The target is an HTH cro/C1-type domain-containing protein from Methylobacterium, possibly a single domain of it: MRLAIDDPTVDDPELSAEEWTAREAARRRREIGDVVARCRAARRMPVRRLAIETGVSESTIRDLEAGRPVDVGHAVLIAEALGLDLMTALRRAAAATPAPAELDDEALPAPGD

The starting design is a 93-residue minibinder: SEEEEEADERARLMLRLFQVFLEPADDGERSEVSRVLSALYREFLRERRRRGGRPLSLADLEEVFETVRRRIRNPDIEERFRELFEVFRRSAR

Co-folded model of the target and the binder:
């Protein structure tokens, strides 16, 4: 029943845009978290040691690896301590991402009319 | 070219950085955060069209950022928007 299910986007595009943005962000946070977790595992670095090196709590490090929201400043410190700057982590997470034009369609919803 | 590919990659990573890390602090921020992210994408496309479809330089991306930043009404969202651009600038050097 796809036609009936799509009605909310016709009447309130901003609500659809909010839902779309949140889903995309959550998916991409999981992808980045996986990259970070694999990098830490490859270095055989305990979370406690990473927390000491970065000054970032163990809880925040676990949140990042699990794809939960974290402060970008903490994400930068964590990535750098693992020898992985944040843009490299974003690049690795986006390895299967289409060209910029296709990313545009997936990254942002169509404007409401 | 390799230079054009790097510029396209840089712009894509900037947009992804904002998408991932510009988070609403609560339900009250969700609408404006979504609007800001949409505005960033639209202003990027508008600027790219102005330049004949050529990849945007870092200076061009800064102009896009400033245009959107001026439209942000919630100062807490604006602050996080500025912090994200500074993270991007440092990694783009």
């Amino acid at each position: 029943m796809r036609l009936a299910i799509d009605d909310p986007t016709v009447d309130d595009p901003e609500l659809s845009a909010e839902e779309w943005t949140a889903r995309e962000a959550a998916r991409r946070r999981r992808e980045i978290g996986d990259v970070v977790a694999r990098c830490r595992a490859a270095r055989r670095m305990p979370v406690r040691r990473l927390a000491i090196e970065t000054g970032v709590s163990e809880s925040t490090i676990r949140d990042l690896e699990a794809g939960r929201p974290v402060d970008v400043g903490h994400a930068v410190l964590i990535a750098e301590a693992l020898g992985l700057d944040l843009m490299t982590a974003l690049r690795r997470a986006a390895a299967a991402t289409p060209a910029p034009a296709e990313l545009d369609d997936e990254a942002l919803p169509a404007p409401g009319d | 070219s390799e230079e054009e590919e790097e510029a396209d990659e840089r712009a894509r990573l900037m947009l992804r950085l904002f998408q991932v890390f510009l988070e609403p602090a609560d339900d009250g921020e969700r609408s404006e955060v979504s609007r800001v992210l949409s505005a960033l994408y639209r202003e990027f496309l508008r600027e790219r069209r102005r330049r004949g479809g050529r990849p945007l330089s870092l200076a061009d991306l800064e102009e896009v950022f400033e245009t959107v930043r001026r439209r942000i009404r919630n100062p807490d969202i604006e602050e996080r928007f500025r912090e994200l651009f500074e993270v991007f600038r440092r990694s783009a050097r």

The site is largely helical, mixing nonpolar target residues such as I32, V72, A75, L86, M87 and L90 with the positively charged R28, R29 and R91. The binder meets it mainly through helix 1, with further contacts from the following loop and from helices 2 and 4. All the structures and binding effects described here are computed, and none has been measured. Each round alters the parent, meaning the best design so far, and is compared with it.

Round 1 tries F21L in the binder's helix 1, which is predicted to diminish binding sharply. The parent's F21 rests against the target's V72, A75 and L86, while the variant has no reliable placement on the target. Leucine is still hydrophobic, so the size or flat shape of the ring may be what this patch needs.

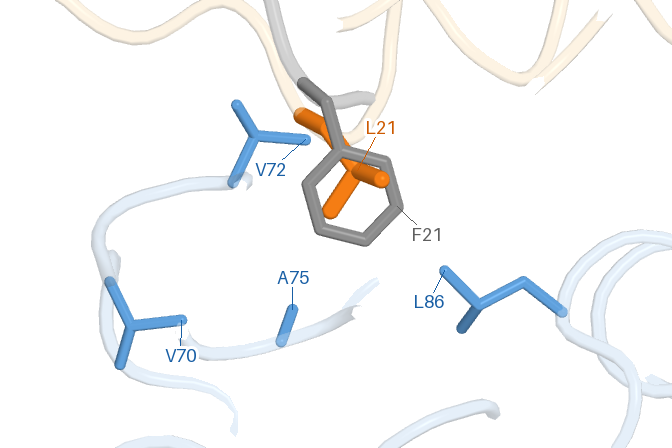
F21L beside the target's V70, V72, A75 and L86, with the old side chain in gray, the new one in orange and target residues in blue. In every panel, a dashed line is a polar contact in that particular model; only those that persist from model to model count as bonds in the text.

Round 2 pairs R16N with Q19E, both in helix 1, and the pair is predicted to diminish binding greatly. The binder's R16 lies against the target's R28, L90 and A94 and hydrogen bonds to T97, while its Q19 hydrogen bonds to the target's R28. Removing a positive charge and adding a negative one near that arginine sounds sensible, yet no convincing complex emerges. This round cannot say which change is responsible.

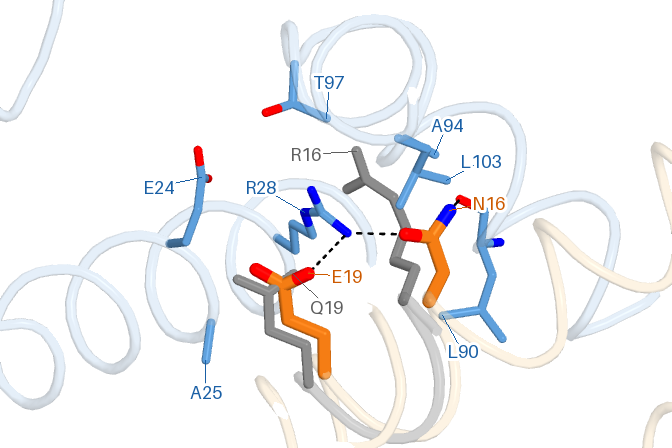
R16N and Q19E, with target residues including E24, R28, L90 and A94.

In round 3, L17P is predicted to diminish binding severely. The binder's L17 sits in helix 1 against the target's M87 and L90, and with proline the binding mode becomes uncertain. Proline lacks the backbone hydrogen that a helix needs, so it probably disturbs the helix as well as removing the leucine's contacts.

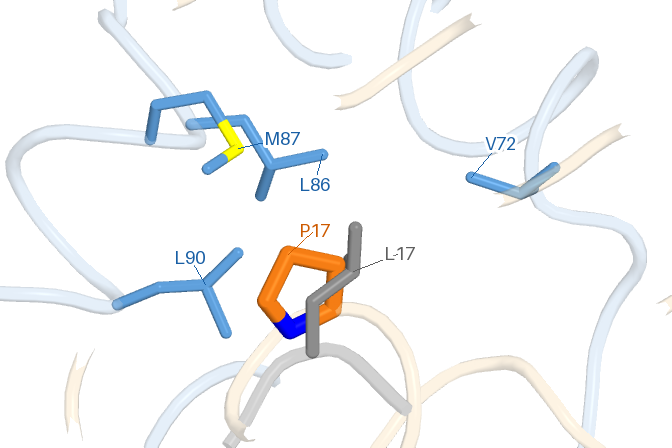
L17P near the target's V72, L86, M87 and L90.

Round 4 brings F21R, and a large drop in predicted binding. Again no dependable pose is found. Arginine has plenty of bulk, but its charged tip is likely a poor substitute for the binder's phenyl ring among the target's V72, A75 and L86.

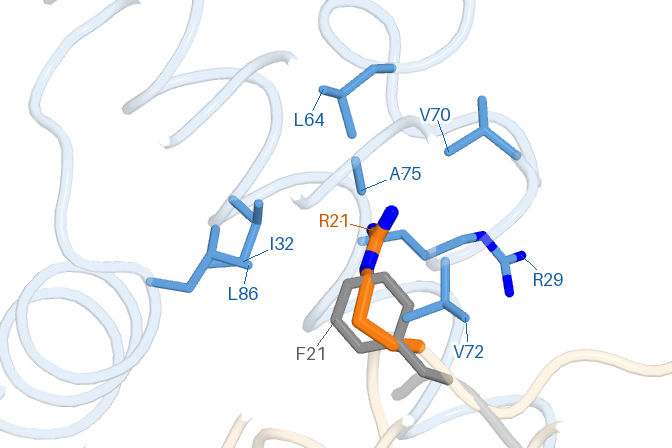
F21R, with target residues including I32, V72, A75 and L86.

Round 5 combines F21H with Y41E in helix 2, and is predicted to diminish binding drastically. Histidine offers the nonpolar patch a smaller, more polar ring, while glutamate replaces a binder tyrosine that touches the target's L108. The variant cannot be placed with confidence. Either change could contribute, though the result fits the earlier losses at position 21.

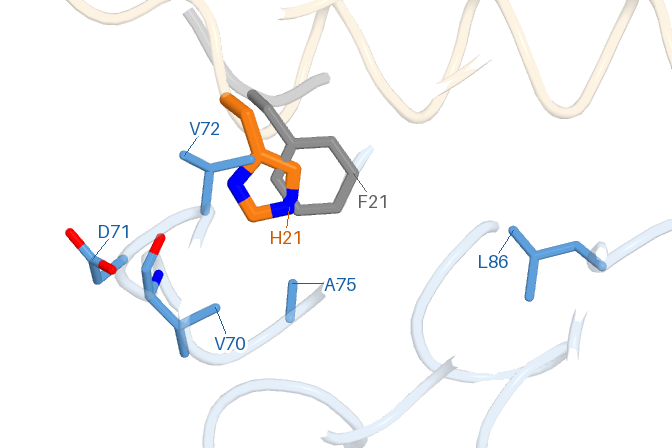
F21H among the target's V70, D71, V72, A75 and L86.

Together, L17T and Y41F are predicted to diminish binding heavily in round 6. Threonine puts a small, polar residue with a weak taste for helices where the binder's L17 meets the target's M87 and L90. Phenylalanine removes only the hydroxyl of the binder's Y41. The first looks more disruptive, but there is no trustworthy structure to inspect and the effects are not separated.

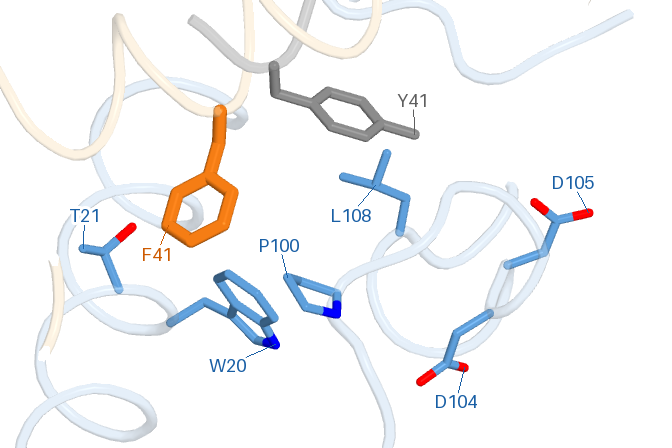
Y41F, with target residues including W20, T21 and L108.

Round 7 makes R16N and Q19F, which are predicted to boost binding greatly. The binder's N16 hydrogen bonds to the target's R28 and to the backbone of L90, and no longer holds a positive charge beside R28. The binder's F19 gives up glutamine's hydrogen bond and spreads across the target's W20, T21, E24, A25 and R28. As the binder repositions, its Y41 trades the target's L108 for W20, its L17 leaves the target's L90, and its V87 leaves the target's V72.

Round 2 also had N16, so the gulf between the two variants comes from phenylalanine versus glutamate at position 19. A broad ring seems to suit this surface of tryptophan, alanine and side-chain stems, although the contribution of N16 itself remains unknown. Both changes carry forward into the new parent.

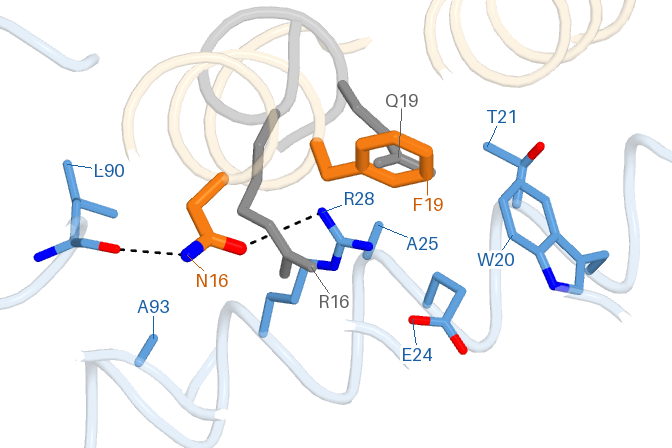
R16N and Q19F, with target residues including W20, E24, A25, R28 and L90.

Round 8 introduces E9L in helix 1 and S38I in helix 2, and is predicted to diminish binding. The binder's E9 lies against the target's R91, which L9 only grazes. Its I38 reaches the target's A17, W20, T21 and P109 more fully than serine does, while its L17 loses the target's M87. Losing an acid near R91 may matter, but whichever change is the cause, the added nonpolar contact brings no net gain.

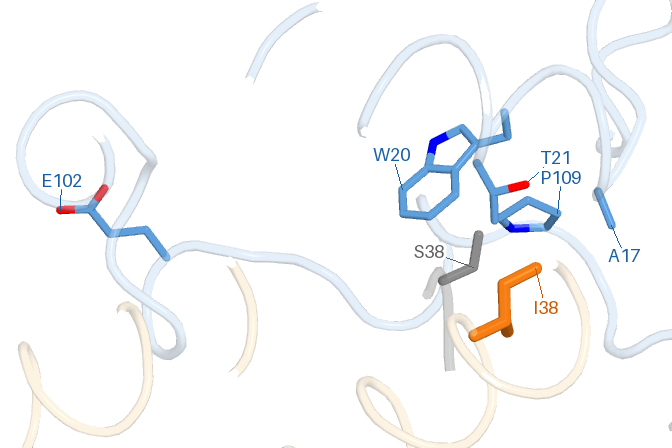
S38I near the target's A17, W20, T21, E102 and P109.

In round 9, E23D in the loop after helix 1 is predicted to boost binding. The parent's E23 touches the target's P69 but lacks the salt bridge to the target's R29 that it had in the starting design. D23 keeps the proline contact and restores that bridge. The shorter acid plausibly presents its charge better in the shifted pose, and this design becomes the parent.

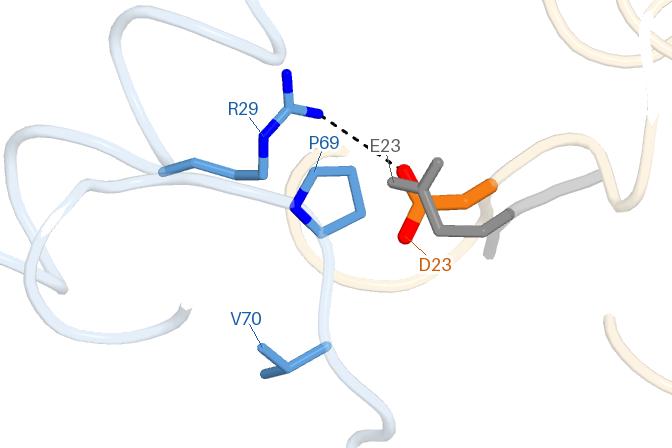
E23D beside the target's R29, P69 and V70.

Round 10 tests L13D in helix 1, and it is predicted to diminish binding steeply. The binder's L13 covers the target's M87, L90 and R91. Aspartate still touches M87 and forms a salt bridge with R91, but leaves L90. The pose moves, and the binder's R12 and S91 both lose hydrogen bonds to the target's R91. A new charge pair apparently cannot pay for the lost hydrophobic fit.

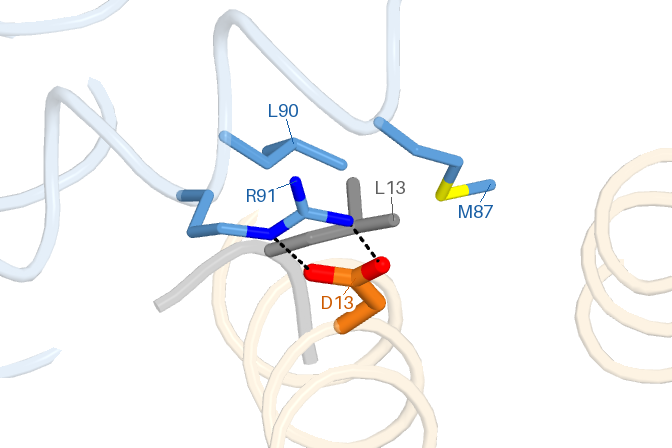
L13D with the target's M87, L90 and R91.

R93K, in round 11, leaves predicted binding about the same. Neither side chain at the binder's last position keeps a lasting contact with the target, and both are positive, so little effect is expected. The parent keeps R93.

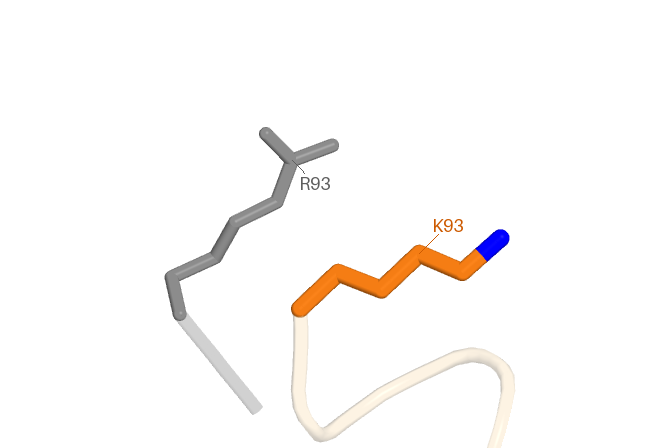
R93K, with no target residue close enough to be drawn.

Round 12 makes L37S in helix 2, which is predicted to diminish binding. The binder's L37 leans on the target's T21, whereas serine hardly reaches it. The binder's F19 picks up a contact with that threonine, but this does not seem to replace the larger side chain at 37.

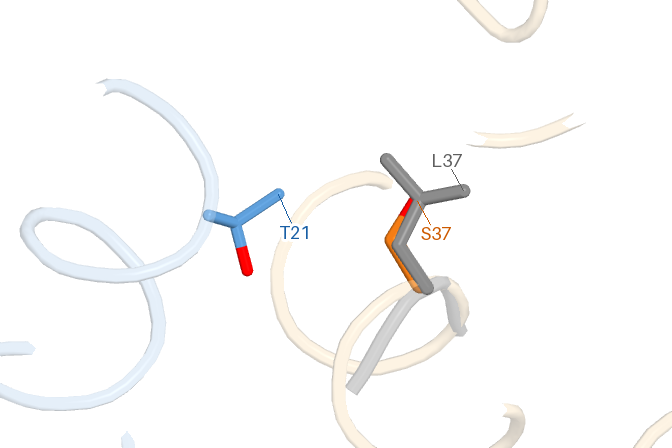
L37S next to the target's T21.

Round 13 joins E6D in helix 1 to R30L in helix 2, and the combination is predicted to diminish binding. Binder position 6 has no persistent target contact either way, and position 30 only brushes the target's E18 before and after. The binder's R42 even gains a salt bridge with the target's D105. The contacts do not explain the loss.

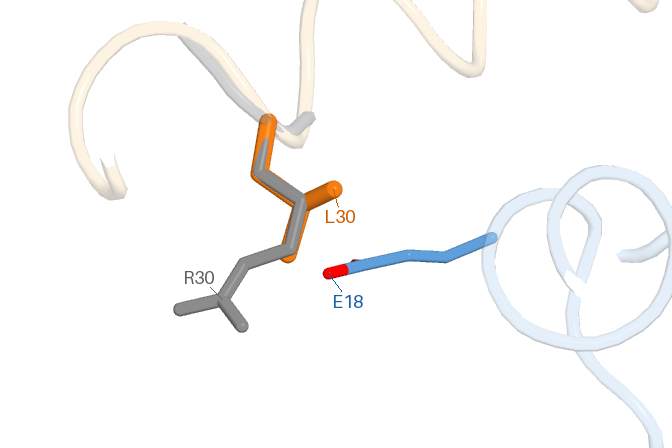
R30L near the target's E18, with the old binder laid onto the new pose.

In round 14, L13D with the loop change N74D is predicted to diminish binding by a wide margin. Binder position 74 stays clear of the target. D13 again pairs with the target's R91 and loses L90, the pose shifts, and the binder's R12 and S91 lose their hydrogen bonds. Round 10 shows that L13D alone is enough for a loss of this kind.

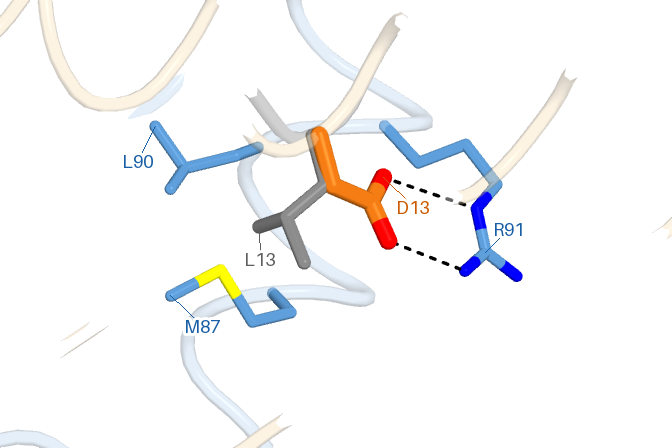
L13D alongside the target's M87, L90 and R91.

Round 15 tries L13E, which is predicted to diminish binding, though less than aspartate does. The binder's E13 lies against the target's M87 and R91 but misses L90. The binder's L17 and V20 now touch that leucine, while its S91 loses the hydrogen bond to the target's R91. Glutamate's longer stem may imitate part of leucine, which would explain the milder penalty.

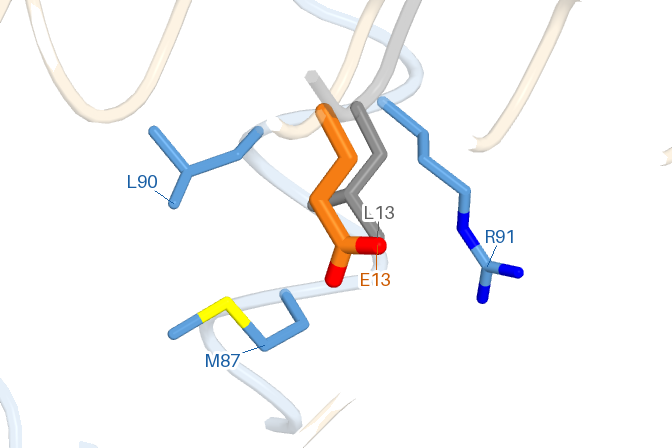
L13E with the target's M87, L90 and R91.

L13E and F19L together are predicted to diminish binding strongly in round 16. The binder's E13 again misses the target's L90, this time forming a salt bridge with R91. Where the binder's F19 spans the target's W20, E24, A25 and R28, leucine touches only A25. The drop exceeds that of L13E alone, suggesting that position 19 needs the ring's breadth as well as its hydrophobicity.

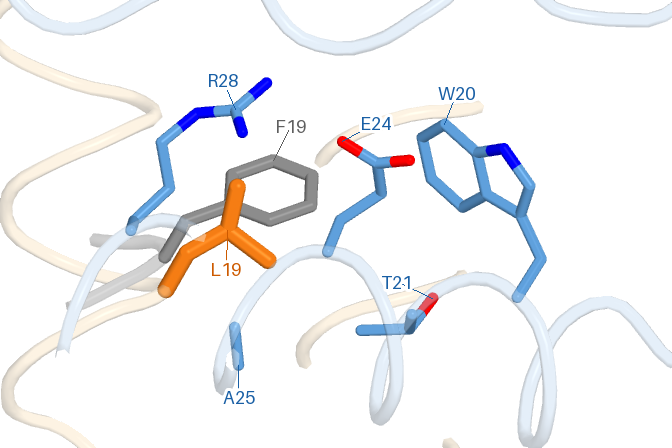
F19L facing the target's W20, T21, E24, A25 and R28.

Round 17 swaps in R49K on helix 2, with essentially no change in predicted binding. The binder keeps its positive charge there, and neither residue engages the target steadily. The parent stays as it is.

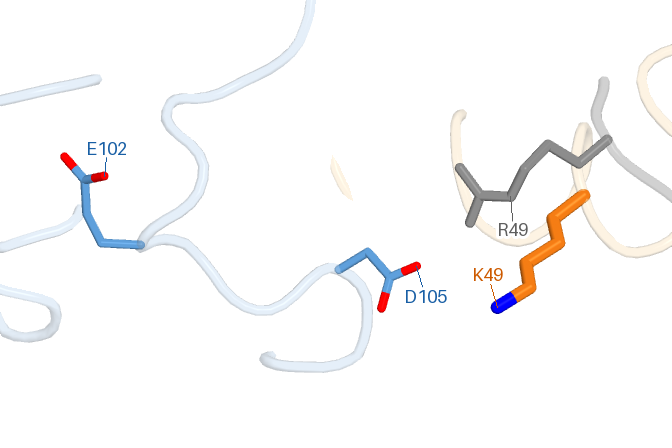
R49K near the target's E102 and D105.

In round 18, F19E is predicted to diminish binding dramatically. With the binder's ring gone from the target's W20, E24, A25 and R28, no credible pose remains, echoing round 2. Glutamate might seem a partner for R28, but it offers little nonpolar surface and could be repelled by E24.

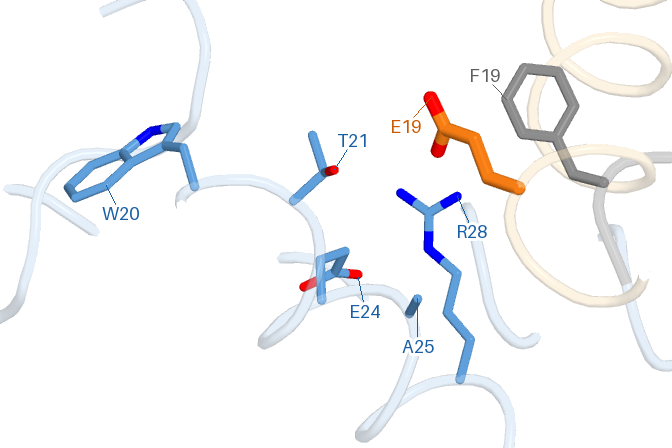
F19E beside the target's W20, T21, E24, A25 and R28.

Round 19 combines F19K and Y41M, and is predicted to diminish binding substantially. The binder's K19 reaches the target's A25 and R28 but not W20 or E24, and its M41 touches the target's A96 in place of W20 and L103. The pose shifts, and the binder's N16 loses its hydrogen bond to the target's R28. Both aromatic contacts with W20 vanish at once, a plausible cause that cannot be divided between the changes.

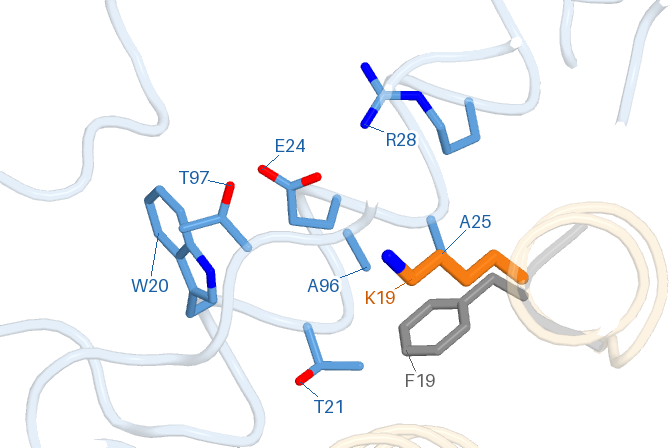
F19K, with target residues including W20, E24, A25 and R28.

The best design is the one from round 9, carrying R16N, Q19F and E23D. It has a confidently modelled interface and is predicted to bind far better than the starting design: SEEEEEADERARLMLNLFFVFLDPADDGERSEVSRVLSALYREFLRERRRRGGRPLSLADLEEVFETVRRRIRNPDIEERFRELFEVFRRSAR

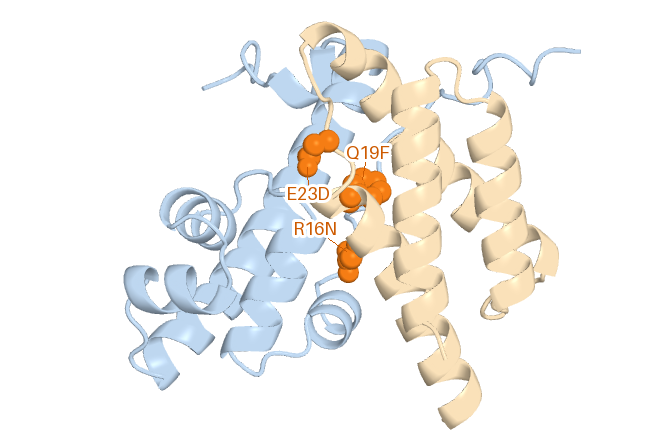
The whole final complex, with the target in pale blue, the binder in pale orange and the side chains that differ from the start as orange spheres.

For this target, the predictions favor a binder helix with large nonpolar side chains at its main contact points. Phenylalanine at binder position 19 covers the target's W20, E24, A25 and R28, phenylalanine at 21 sits by the target's V72 and A75, and leucine at 13 covers the target's M87, L90 and R91. On helix 2, leucine at 37 is preferred to serine against the target's T21. The binder's Y41 also meets the target's W20, though it is never changed alone.

The favored polar residues are short: aspartate at binder position 23 to pair with the target's R29 and, less certainly, asparagine at 16 to hydrogen bond with the target's R28 and L90 backbone. The predictions argue against smaller or charged replacements for either phenylalanine, against proline at 17 within the helix, and against trading the binder's L13 for an acid, even one that forms a salt bridge with the target's R91.